The target is an SsgA family sporulation/cell division regulator.

Target sequence: MHSTVQGHVVMNLVVSNELSFRIVVDLEYDPSDPYAVRFTFHLPGDAPVTWVFARELLLDGISRPTGEGDVHIHPVGGEELSDVCIVLHSPEGDALLRASAPPLIAFLTRADRLVPMGEELTGGELEAELADILKGCENAG

Starting nanobody, numbered sequentially along its chain: QLQLVESGGGLVQAGGSMRLSCAASRNIGYMYVGWHRQAPGKQRELVAKIRGDKIDYADSVKGRFTISRDNTKNTVYLQMNSLKVEDTAVYYCAASNILSGKKYWGQGTQVTVSS

Backbone model:
């Protein structure tokens, strides 16, 4: 399948008040896993690291503190909420990333066009599964 | 790929001082970097680690050992003062990627404290 949504953003990996690192993060939404988004973090000299979490958590986290499992997202930047802080909990400790919200919103908007939020089960894959069931059974509805 | 090379180990008398260095082959400023040690017949234990402003020490070395780093040289140091015979061990430099959990280890340097 070629119908995926891909994006690039630069985030700051915050180490301390005095030290942060700009890193490239690849964003991906694949309709075959329609509830999830994939963030791939590129660190200089290391293999890329992929984190997978709920699309809804990303959307909600842009507007208000939201957390699920090892991923917590909250807005920053005063009343405009122009940035997002992403906290990733790992056994080694917490990774803190700061990103501008507009590129994330643009990515989510493109993903929503492909598979609208709330219609993940009614996408093409669900329709195909229902069609197979209906052909095989005719009375299953 | 990350290589960590320890140096500075050797023989020292109890009460003495020694400084270990760990040179990294690339920038490790975003990682937890630190020192572990393993005495014969014992499990490897954390001695000290540093990331940004956060520093942690094992209780057994607190007040005697100081970890520091020079990000411009990609080097982490362990200053060991008031050395005791029980500090005798192979000291390993370690770095961990906080995003992946991957750890990198040096080959170790022997520290021997004689009475």
């Amino acid at each position: 399948m070629h119908s995926t949504v891909q994006g690039h953003v630069v985030m700051n990996l915050v180490v301390s008040n005095e030290l942060s690192f700009r890193i490239v993060v690849d964003l991906e939404y694949d309709p075959s896993d329609p509830y999830a988004v994939r963030f791939t973090f590129h660190l200089p000299g290391d293999a890329p690291v992929t984190w997978v979490f709920a699309r809804e958590l990303l959307l909600d986290g842009i507007s208000r503190p939201t957390g699920e499992g090892d991923v917590h997202i909250h807005p920053v930047g005063g009343e405009e909420l122009s940035d997002v802080c992403i906290v990733l909990h790992s056994p080694e400790g917490d990774a803190l990333l700061r990103a501008s919200a507009p590129p994330l919103i643009a990515f989510l908007t493109r993903a929503d066009r492909l598979v609208p939020m709330g219609e993940e089960l009614t996408g093409g894959e669900l329709e195909a599964e229902l069609a197979d069931i209906l052909k095989g059974c005719e009375n299953a509805g | 790929q990350l290589q960590l090379v320890e140096s500075g180990g050797g023989l020292v008398q109890a009460g003495g001082s020694m400084r270990l260095s760990c040179a990294a082959s690339r920038n490790i400023g975003y990682m937890y970097v630190g020192w572990h040690r393993q005495a014969p017949g014992k499990q490897r234990e954390l001695v000290a680690k540093i990331r940004g402003d956060k520093i942690d020490y094992a209780d057994s070395v607190k007040g005697r050992f100081t970890i520091s780093r020079d990000n411009t040289k990609n080097t982490v140091y362990l200053q060991m003062n008031s050395l005791k015979v029980e500090d005798t061990a192979v000291y390993y430099c370690a770095a961990s990627n906080i995003l992946s959990g991957k750890k990198y280890w040096g080959q170790g340097t022997q520290v021997t404290v004689s009475s």

All structures and effects described here are computed predictions, with no laboratory measurement behind them.

For the binder mutation I98F, the result is likely much worse binding. In CDR3, I98 lies against the target's E92, G93, D94 and A95, and its backbone hydrogen-bonds to target S90. The mutant cannot be placed reliably, perhaps because an aromatic ring is too bulky here. The starting design remains the incumbent.

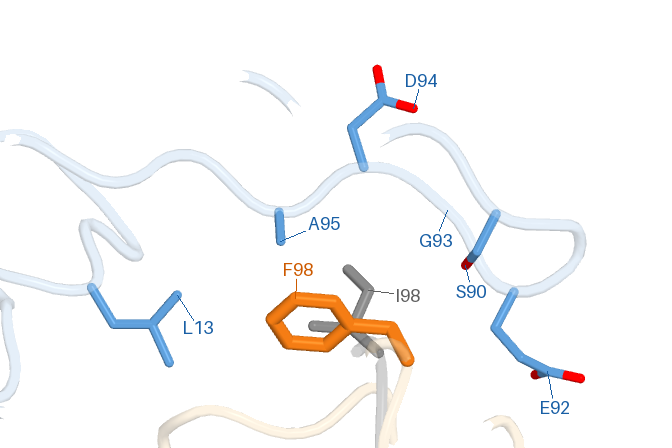
I98F, with the old side chain gray, the new one orange, and target residues including S90 and E92 to A95 blue. Only one of the repeated predictions is pictured each time, with dashes for its possible hydrogen bonds; the text goes by what most predictions agree on, which may be fewer bonds.

The N27L/S100P mutant, modelled with the target, appears to be a far weaker binder. L27 increases CDR1's contact with target F21, while position 100 moves from target V49 to W51. Proline may distort CDR3, although the two mutations are not tested separately.

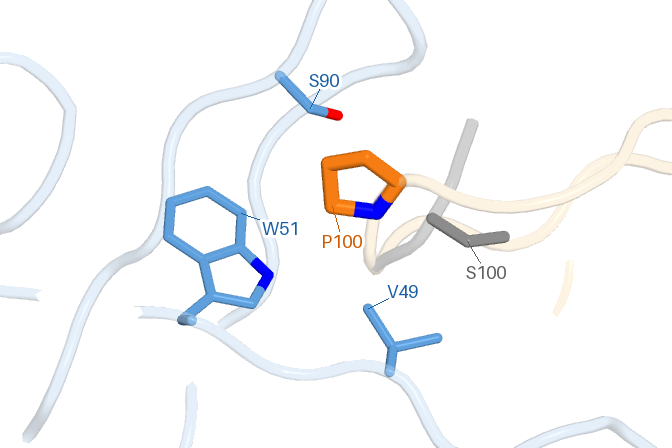
S100P with target V49, W51 and S90.

The Y30M/I98P mutant's predicted affinity increases, and it becomes the incumbent. M30 keeps tyrosine's hydrophobic contacts with target L13 and F21, exchanges L43 for P44, and gives up the hydrogen bond to D46. P98 retains the backbone bond to target S90, and binder Y32 now reaches target G93 and D94. Proline may steady the loop, but either mutation could account for the gain.

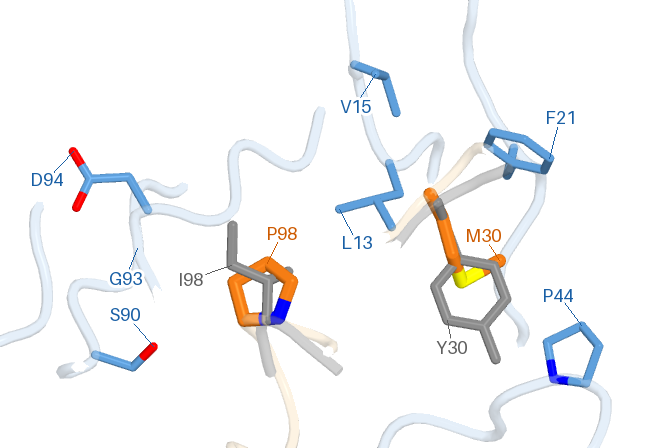
I98P and Y30M with target residues including L13, F21, P44 and S90.

The computed outcome of Y32L/S96G for target engagement is an improvement, and both mutations are carried forward. The hydrogen bonds from Y32 to the target's D94 backbone and from S96 to target E92 disappear, and both new residues only graze E92. Lost contacts do not explain a gain; smaller side chains may relieve crowding against this target loop.

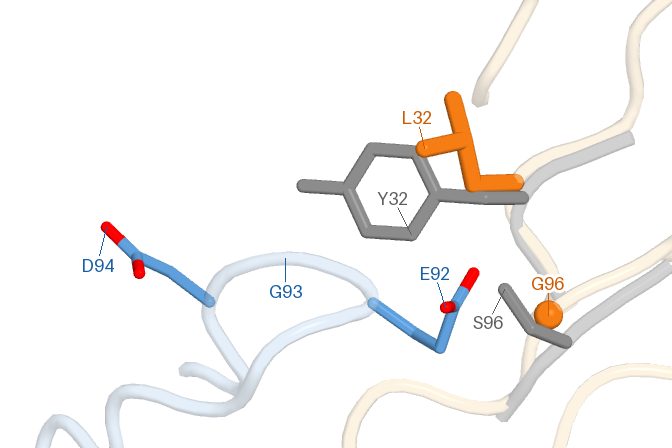
Y32L and S96G with target E92, G93 and D94.

Following R26P/G96K, the nanobody is predicted to bind far more weakly. Proline removes R26's salt bridge to target D46 and the side chain resting on target G45, while lysine adds bulk beside target E92. No dependable complex emerges to show which matters more.

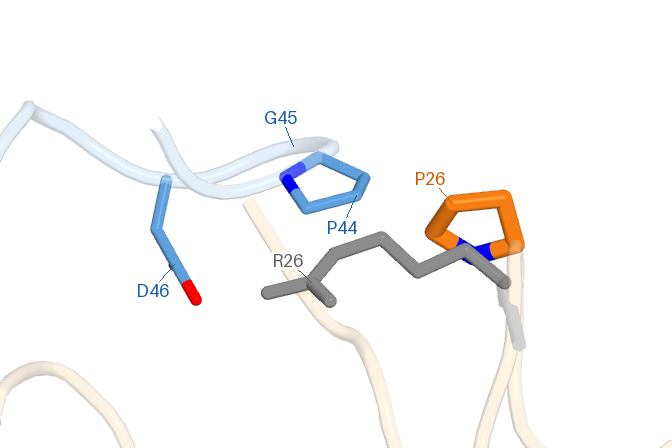
R26P laid onto the earlier design's pose, with target P44, G45 and D46.

In brief, M30E/R51T likely worsens binding. E30 loses target L13 and brings a negative charge near target D46, plausibly a poor match for this largely hydrophobic patch. In CDR2, T51 also forfeits arginine's hydrogen bond to the target's D94 backbone.

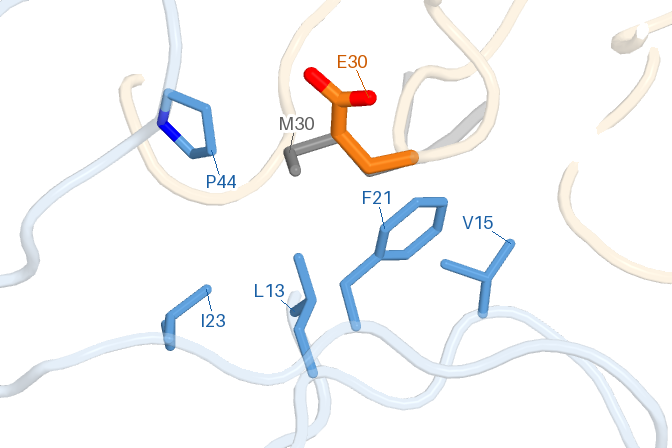
M30E with target L13, V15, F21, I23 and P44.

Modelled in the complex, D53Y/P98L seems a much weaker binder. Position 53 stays peripheral, near target S16. L98 keeps the backbone bond to target S90 and adds contact with E92 and D94, so the contacts offer no clear reason for the drop.

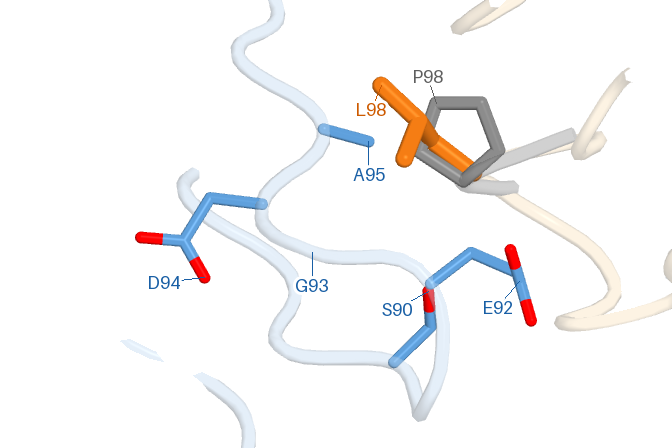
P98L with target S90 and E92 to A95.

The G29D/Y104F mutant's predicted affinity is roughly maintained, and the incumbent stands. D29 settles against target F21, while F104 lacks the hydroxyl that bonded to target D46. That bond may be dispensable, unless the new packing compensates for it.

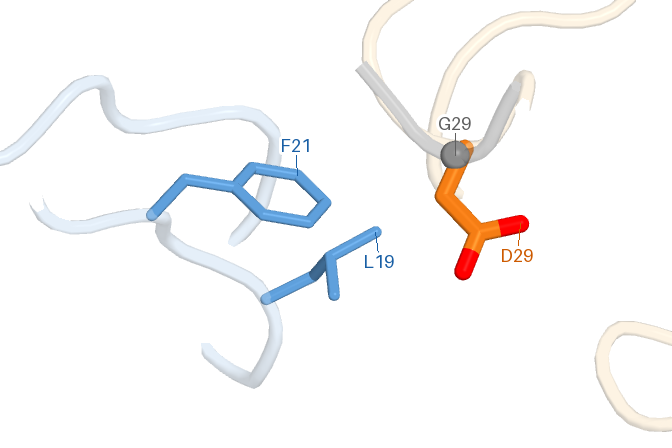
G29D with target L19 and F21.

The expected effect of M30G/S100G on engagement is a large loss. The side chains that covered target L13 and F21 (M30) and target V49 (S100) are gone, and the binding arrangement becomes uncertain. Reduced packing and more flexible loops are both plausible causes.

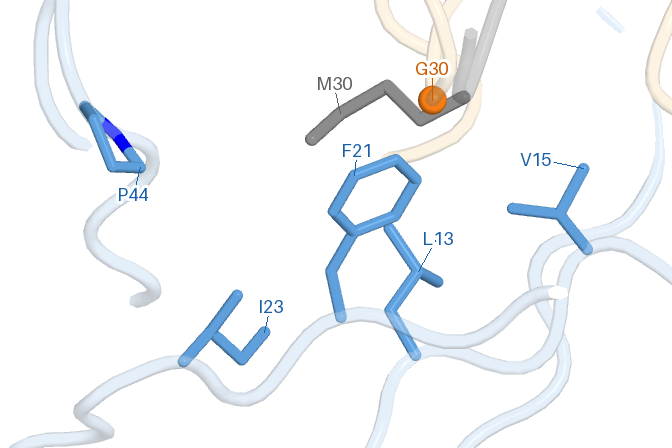
M30G with target L13, V15, F21, I23 and P44.

After M30Y/G96E, modelled binding is much weaker. Y30 keeps the hydrophobic contacts and adds hydrogen bonds to target D46 and the P44 backbone. However, E96 presses against the like-charged target E92, and binder P98 loses its bond to target S90 and its contact with G93, suggesting that CDR3 is displaced.

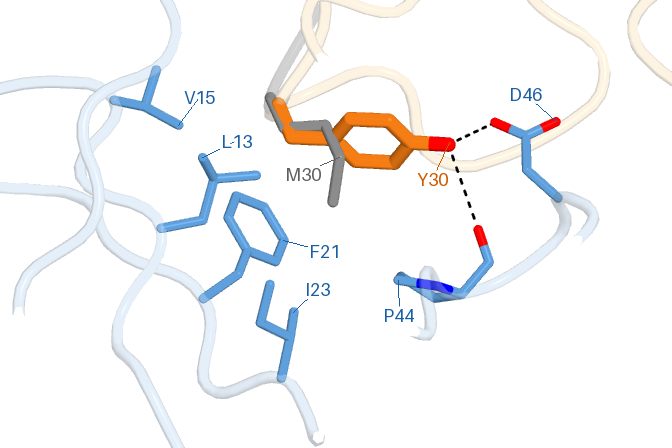
M30Y with target residues including L13, F21, P44 and D46.

For P98I/K103Y, the likely result is worse binding. I98 touches more of the target's E92 to A95 stretch than proline does, but lacks the backbone bond to S90. Y103 still meets target E92, without lysine's complementary charge. Either difference could contribute.

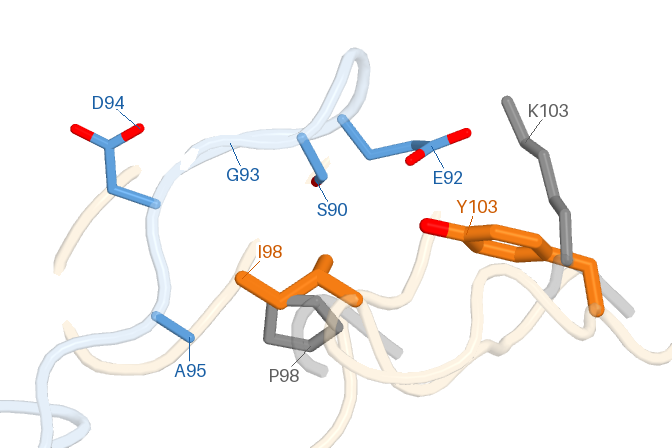
P98I and K103Y with target S90 and E92 to A95.

The R51Y mutant, modelled with the target, appears to be a stronger binder and becomes the incumbent. Y51 trades a hydrogen bond to the target's D94 backbone for packing against target V15, a nonpolar strand residue that probably suits an aromatic ring. Binder Q1 also gains a backbone bond to target G45, and P98 gains contact with target D94.

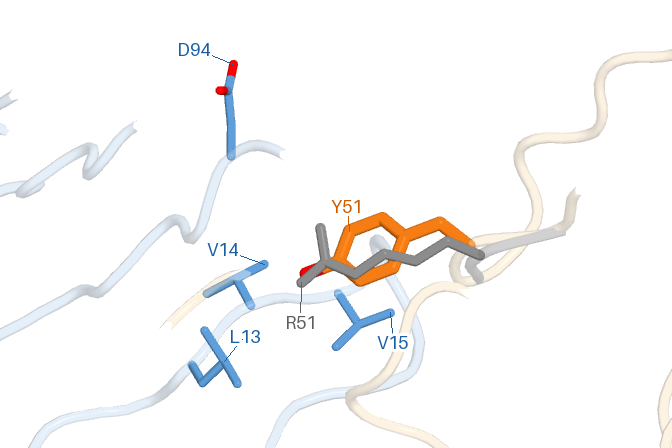
R51Y with target L13, V14, V15 and D94.

The G29N/P98A mutant's computed affinity falls sharply. N29 contacts target F21, while A98 keeps the bond to target S90 but loses E92. Binder Q1 and R26 also lose their bonds to the target backbone at G45 and P44. Replacing either glycine or proline could alter loop shape.

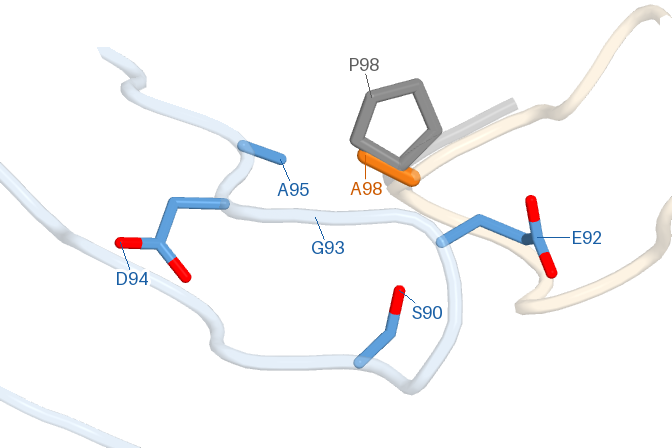
P98A with target S90 and E92 to A95.

The predicted outcome of M30Y/G96R for engagement is a large loss. Although Y30 hydrogen-bonds to target D46 and R96 forms a salt bridge with target E92, binder P98 again separates from target S90 and G93. Both charges at position 96 give this pattern, which suggests a problem of size.

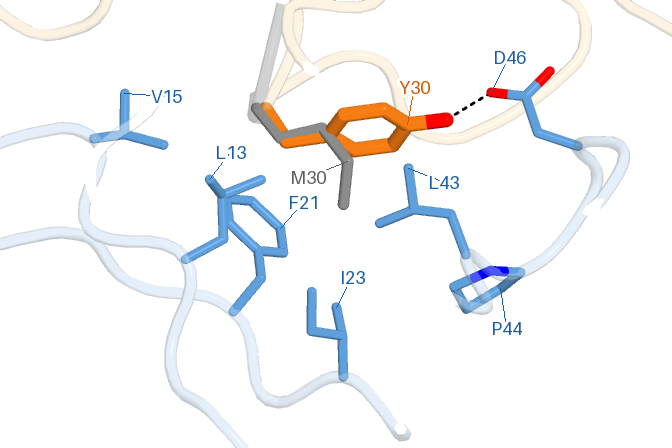
M30Y with target residues including L13, F21, L43 and D46.

Following M30Y/N97V, the nanobody is expected to bind about as strongly as before, and neither mutation is kept. Y30 covers target L13, F21 and L43 and bonds to D46 and the P44 backbone, while position 97 stays marginal. Unless V97 compensates, tyrosine is tolerated, pointing to position 96 in the earlier M30Y losses.

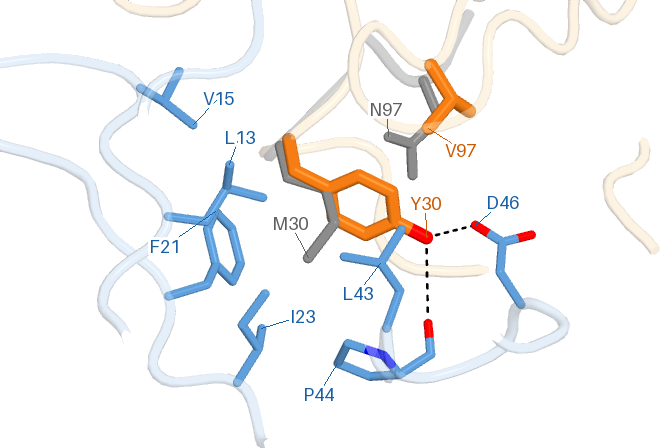
M30Y and N97V with target residues including L13, F21, L43 and D46.

In short, P98V likely leaves binding about the same, and proline is retained. V98 preserves the backbone bond to target S90 and the packing against G93, D94 and A95, losing only E92. A compact nonpolar side chain seems able to stand in for the proline ring.

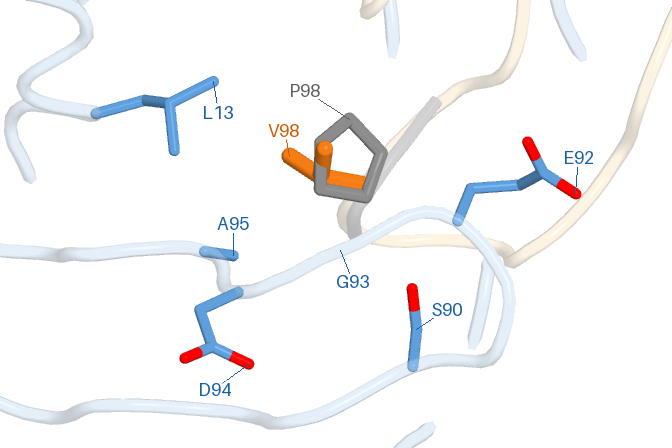
P98V with target L13, S90 and E92 to A95.

In the modelled complex, G96H seems a weaker binder. Histidine leans on target E92, and binder P98 loses its bond to target S90 along with contact with G93 and D94. This single mutation supports the inference that bulk at position 96 pushes CDR3 off the target loop.

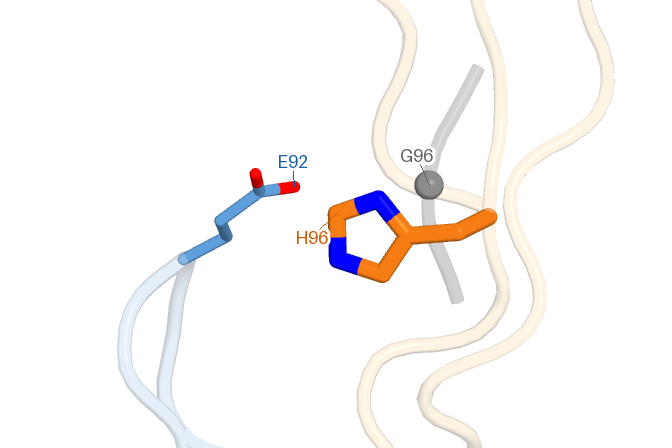
G96H with target E92.

The P98N mutant's predicted affinity decreases. N98 keeps the bond to target S90 and adds one to the D94 backbone, but loses contact with E92, while neighbouring binder L99 loses target L43. The extra bond may not repay the cost of placing a polar amide here.

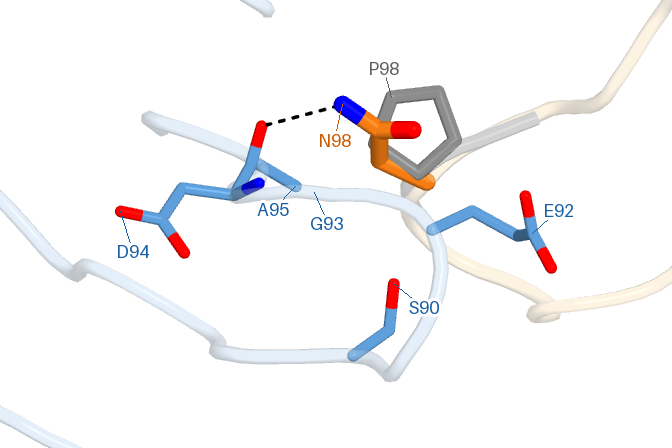
P98N with target S90 and E92 to A95.

The best design overall carries Y30M, Y32L, R51Y, S96G and I98P. Its interface is modelled with confidence, and it is predicted to bind far better than the starting nanobody.

Final sequence: QLQLVESGGGLVQAGGSMRLSCAASRNIGMMLVGWHRQAPGKQRELVAKIYGDKIDYADSVKGRFTISRDNTKNTVYLQMNSLKVEDTAVYYCAAGNPLSGKKYWGQGTQVTVSS

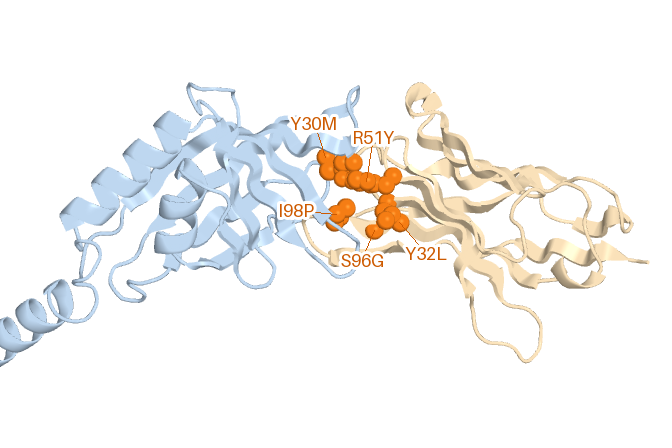
The whole final complex, with the target pale blue, the binder pale orange, and side chains that differ from the start as orange spheres.

The predictions favor a CDR3 that fits closely against the target's S90 to A95 segment. This calls for proline or valine at binder position 98, with its backbone bonded to target S90, and glycine at 96, which arrives together with leucine at 32. Binder L99, never varied, lies against target F41, L43 and A95 and bonds through its backbone to W51, while binder S100 meets target V49.

Outside CDR3, they favor methionine or possibly tyrosine at binder position 30 over target L13 and F21, and tyrosine at 51 against target V15. The binder's basic R26 and K103 face the acidic target residues D46 and E92, although neither is tested alone.

They disfavor bulky residues at binder position 96 regardless of charge, and phenylalanine or asparagine at 98. Paired mutations also caution against leucine, isoleucine or alanine at 98, glutamate or glycine at 30, and proline at 26 or 100. Across these models, loop fit and nonpolar packing appear to matter more than additional hydrogen bonds or salt bridges.